Substitutions in a helical minibinder against Tim13

The binder covers a largely helical surface of Aspergillus fumigatus Tim13, a mitochondrial import inner membrane translocase subunit. The site spans two helical stretches and the loop between them, and mixes hydrophobic side chains with polar and charged ones. The binder has 67 residues and meets this surface with two helices.

Target sequence: MAIWGSSSSNTASSGEADIKTHLMNQVRQEAAVTNARNLIGKVNEHCFEACIPNPGTSLSSAEHTCLSQCMEKYISFWNAVSRGYIARLANERKAYGGGALDASFVQSGESSL

Starting binder: MSSLSEKIRKLYFEVFYEQLSQKIERRLKALAEELENSDSEEEREEIEIEMELYETLYEVLEESFEQ

All structures and binding effects here are computed, and none has been checked by experiment. Each round applies substitutions to the parent, the best design so far. Substituted residues belong to the binder, and their contact partners belong to Tim13.

Round 1 introduces Y12F/E46Q/Y54W. In helix 1, Y12 rests on F48 and I52; in helix 2, E46 touches I86, while Y54 lies against W78 and hydrogen-bonds to N79. Predicted binding is unchanged, and the starting design remains the parent. F12 additionally reaches N44, C47 and L67, and W54 gains I75 but loses the hydrogen bond, so gains and losses may cancel.

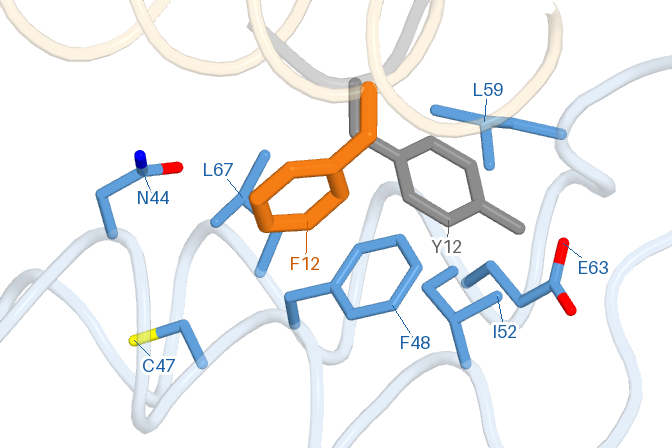
Y12F, with the old side chain in gray, the new one in orange, and target residues including F48, I52 and L67 in blue. Dashes in these pictures mark polar contacts in a single prediction; the discussion ignores those that don't recur across predictions.

Round 2 makes L11I/F13L/V15A in helix 1, where L11 meets loop residues S58 and L59, F13 meets N44, and V15 meets L59 and H64. The variant matches the parent in silico and is set aside. I11 shifts to T57, while L13 and A15 only graze the target, suggesting that the original contacts contribute little.

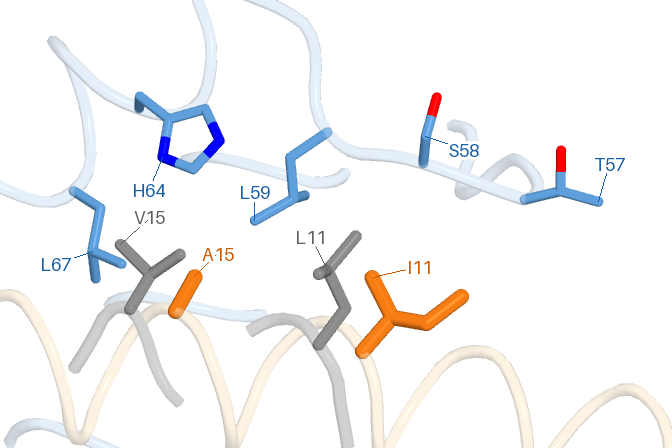
L11I and V15A near target T57, S58, L59 and H64.

Round 3 combines V15A/L20M/E50I. V15 contacts L59 and H64, L20 lies on M71 and I75, and E50 in helix 2 touches I86. Predicted binding is improved, and all three substitutions are carried forward. M20 extends to V43 and I50 adds R83, while A15 makes little contact. A flexible methionine and a nonpolar neighbor for I86 plausibly suit these hydrophobic patches, though neither is tested alone.

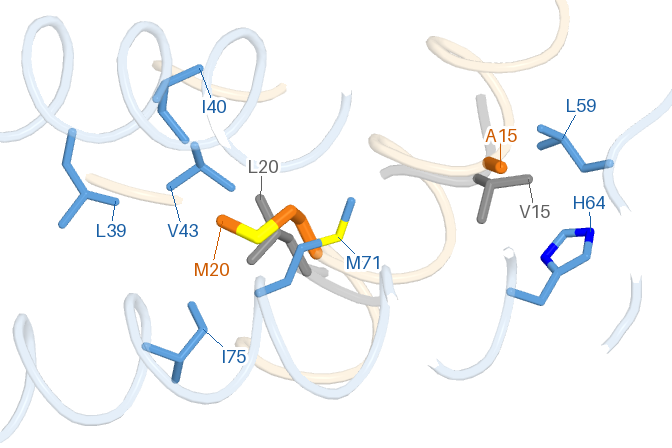
L20M and V15A with target V43, L59, H64, M71 and I75.

Round 4 tests Q19L/K23D/L57Y. Q19 hydrogen-bonds to the backbone of H64 and S68, K23 bonds to S68 and forms a salt bridge with E72, and L57 sits among A36, L39, I40 and W78. Predicted affinity is far lower, so the parent stays. The complex cannot be modeled reliably, leaving the new contacts unknown. Lost hydrogen bonds, repulsion between D23 and target E72, and crowding by tyrosine are all possible causes.

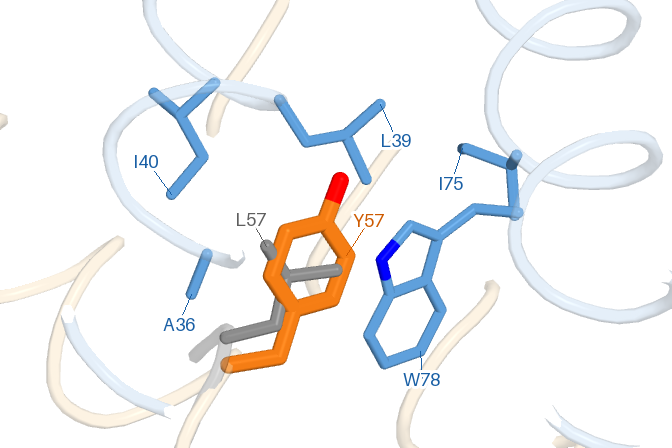
The site of L57Y among target A36, L39, I40 and W78.

Round 5 applies F13E/I50W, replacing side chains that touch N44 and the R83 and I86 pair, respectively. The variant slightly outperforms the parent in silico and replaces it. W50 spreads across N79, S82, R83 and I86, and binder R9 gains a hydrogen bond to N44, which E13 scarcely reaches. Either the broader ring or the new bond could account for the small gain.

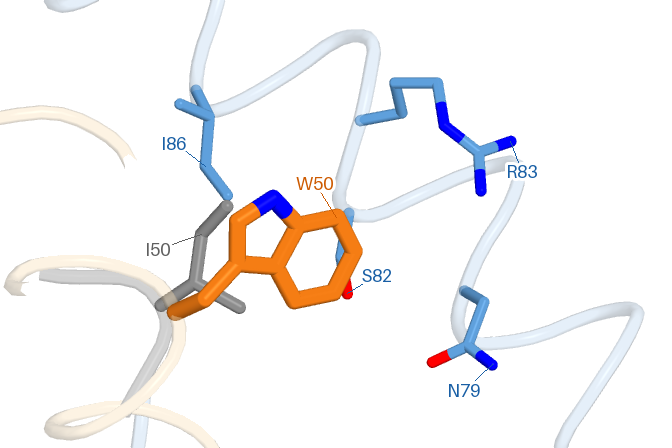
I50W beside target N79, S82, R83 and I86.

Round 6 makes L11D/Y54W/S64E. L11 skims the loop from T57 to L59, Y54 engages W78 and N79, and S64 brushes I40. Predicted affinity is about the same, and nothing is adopted. W54 trades the N79 hydrogen bond for contact with I75, and E64 settles against I40. D11 remains peripheral, which may explain why a charge is tolerated there.

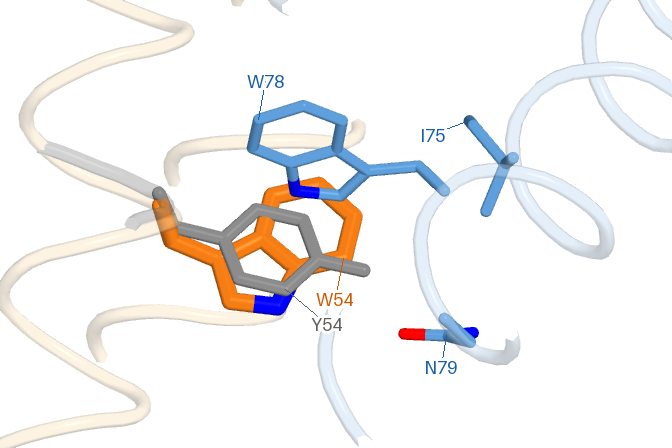
Y54W next to target I75, W78 and N79.

Round 7 introduces R27K/E46Q/W50I. R27 lies at the fringe of E72 and N79, E46 touches I86, and W50 covers N79, S82, R83 and I86. Predicted binding is unchanged, and the parent is retained. K27 meets I75, Q46 keeps I86, and I50 covers only R83 and I86. A new salt bridge from binder E34 to R83 may help offset the smaller footprint.

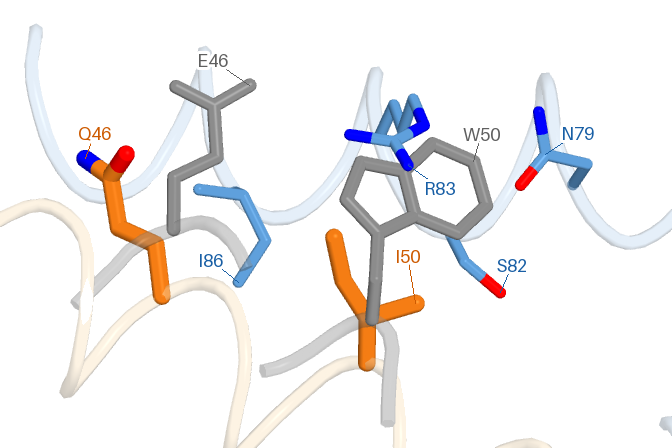
W50I and E46Q with target N79, S82, R83 and I86.

Round 8 tests E13L/M20W/R27E in helix 1. M20 lies against I40, M71 and I75, whereas E13 only grazes N44 and R27 only grazes E72 and N79. The set is predicted to impair binding severely and is discarded. W20 contacts L39, V43, M71 and I75, L13 stays marginal, and E27 has no stable partner. Tryptophan may be too bulky here, or E27 may be repelled by target E72.

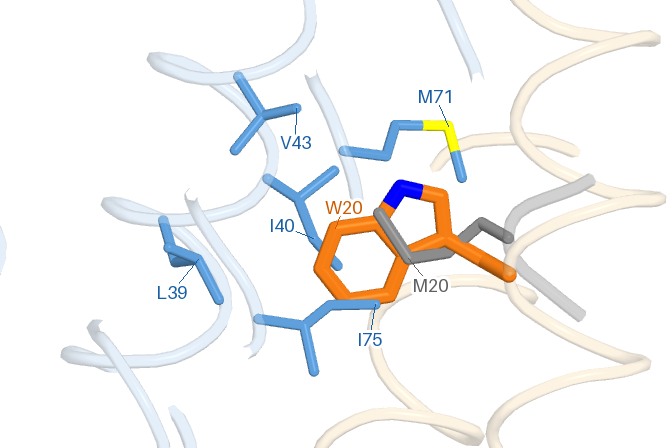
M20W among target L39, I40, V43, M71 and I75.

Round 9 combines R9I/Y12W/Q19Y. R9 hydrogen-bonds to N44 and leans on F48; Y12 bonds to the backbone of N44 and F48, and Q19 to that of H64 and S68. The variant underperforms in silico and is dropped. I9 keeps only F48, W12 bonds to N44 and reaches C51 and I52, and Y19 bonds to H64. The backbone hydrogen bonds are gone, suggesting that larger rings do not make up for well-placed polar groups.

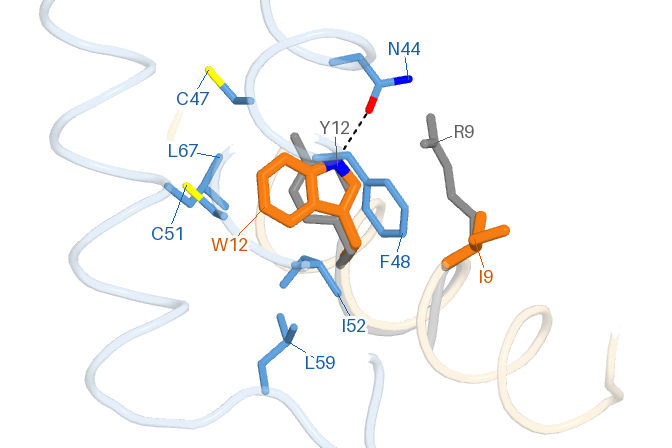
Y12W and R9I near target N44, C47, F48, C51 and I52.

Round 10 applies R27K/I49Q/W50I. R27 is marginal to E72 and N79, I49 touches I86, and W50 spans the patch from N79 to I86. Predicted affinity is slightly higher, and this variant becomes the parent. K27 meets I75, Q49 retains I86, and I50 contacts R83 and I86. Comparison with round 7 points to gaining Q49 or keeping E46, but the contacts do not explain the difference.

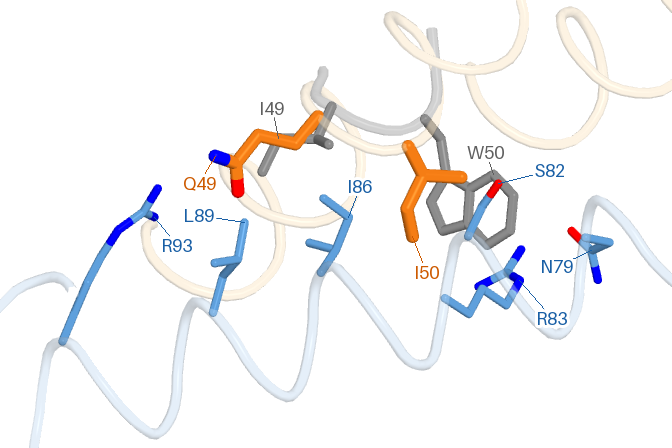
W50I and I49Q with target R83, I86, L89 and R93.

Round 11 makes L4K/M20F/Y54W. L4 rests on G56 and T57, M20 on M71 and I75, and Y54 on W78 and N79. Predicted binding holds level, and the parent stays. K4 keeps T57, while W54 adds I75 and gives up the N79 hydrogen bond. F20 keeps both partners of methionine, so this patch appears to accept a ring smaller than tryptophan.

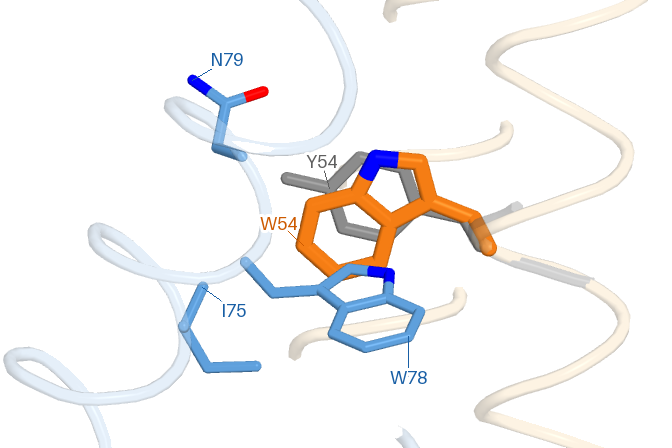
Y54W alongside target I75, W78 and N79.

Round 12 tests K29D/T56I. K29 has no persistent target contact, and T56 in helix 2 touches A32 and V33. The variant performs like the parent in silico and is not kept. D29 also lacks a partner, and I56 adds target Q29, apparently too small an addition to matter.

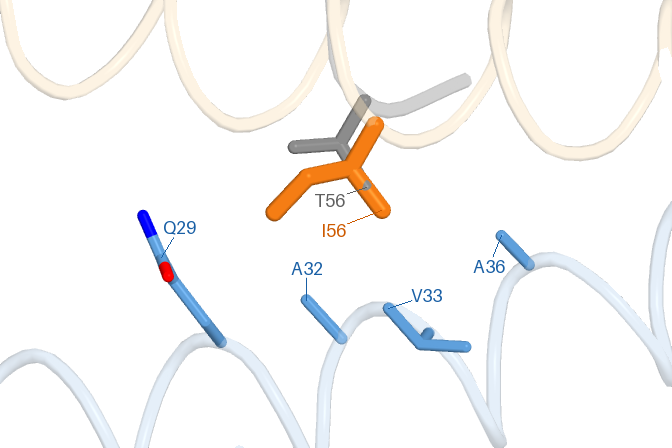
T56I beside target Q29, A32, V33 and A36.

Round 13 pairs L4K/I50L, where L4 contacts G56 and T57 and I50 contacts R83 and I86. Predicted affinity is essentially unchanged, leaving the parent in place. Both new side chains keep the same partners, consistent with loose shape requirements at these positions.

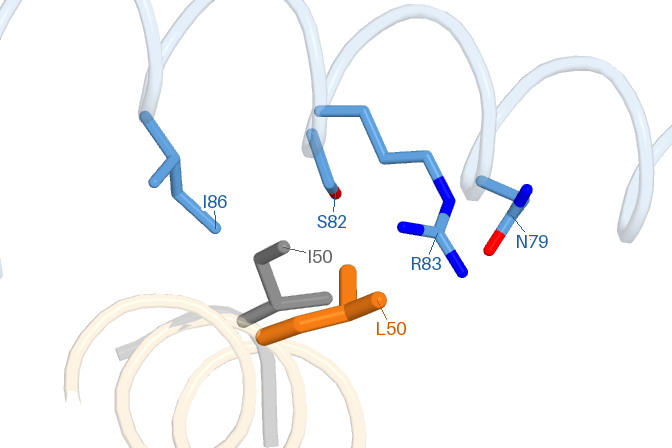
I50L near target N79, S82, R83 and I86.

Round 14 introduces L11D/E13L/Y54W. L11 brushes the target loop, E13 brushes N44, and Y54 lies on W78 while bonding to N79. Predicted binding is unchanged, and the substitutions are not adopted. D11 meets L59, L13 remains marginal, and W54 again exchanges the hydrogen bond for I75, which seems to be an even trade.

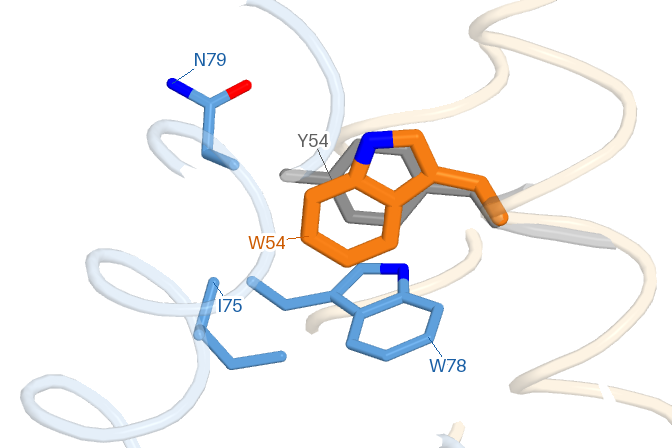
Y54W with target I75, W78 and N79.

Round 15 applies L11S/Q19S/K23Q. L11 skims the loop, Q19 bonds to H64 and S68 and touches L67 and M71, and K23 bonds to S68 and pairs with E72. Predicted binding is reduced, and the parent is retained. S11 bonds to the T57 backbone. S19 and Q23 still bond to S68, but their links to H64, L67 and E72 disappear. Because position 11 tolerates other substitutions, the loss probably arises at 19 or 23.

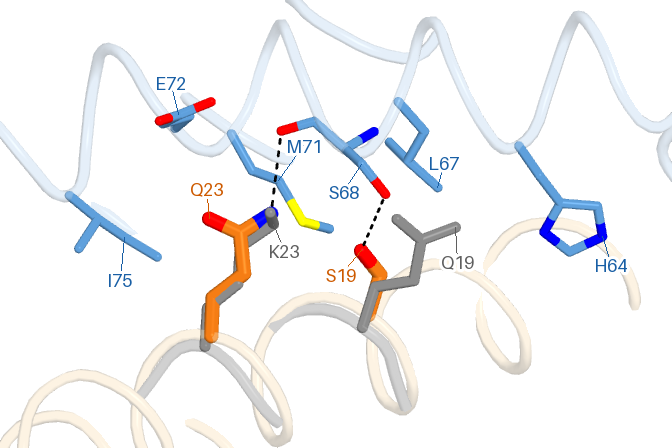
K23Q and Q19S near target H64, L67, S68, M71 and E72.

The best design overall comes from round 10 and carries F13E/V15A/L20M/R27K/I49Q/E50I relative to the start. Its predicted binding is far better than that of the starting design, and its interface is modeled with confidence.

Final binder: MSSLSEKIRKLYEEAFYEQMSQKIERKLKALAEELENSDSEEEREEIEQIMELYETLYEVLEESFEQ

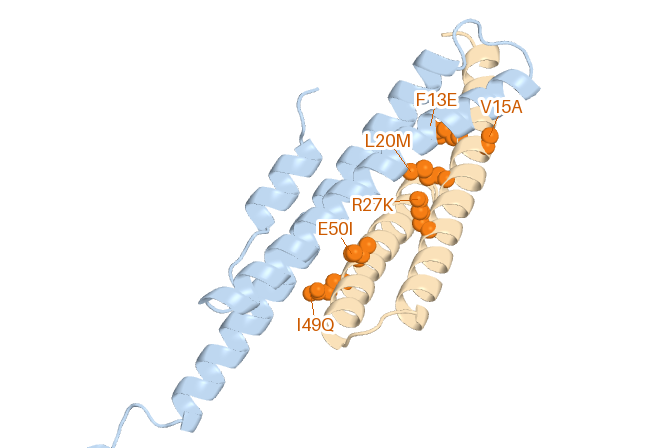
The final complex, with Tim13 in pale blue, the binder in pale orange, and side chains that differ from the start as orange spheres.

Against Tim13, the predictions favor hydrophobic packing combined with specific polar contacts. On binder helix 1, they favor tyrosine at 12 and glutamine at 19 for backbone hydrogen bonds, arginine at 9 for target N44 and E45, and lysine at 23 for S68 and E72. Position 20 suits methionine or phenylalanine against M71 and I75. On helix 2, they favor a nonpolar residue at 50 beside I86, an aromatic one at 54 beside W78, and leucine at 57 among A36, L39, I40 and W78. Binder F16, L53 and V60 also pack into the modeled interface but are never varied, while positions 4, 11 and 13 are permissive. The predictions disfavor sets that remove the polar contacts at 9, 12, 19 or 23, place an acid at 23 or 27 near target E72, or introduce tryptophan at 20 or tyrosine at 57, although none of these changes is tested alone.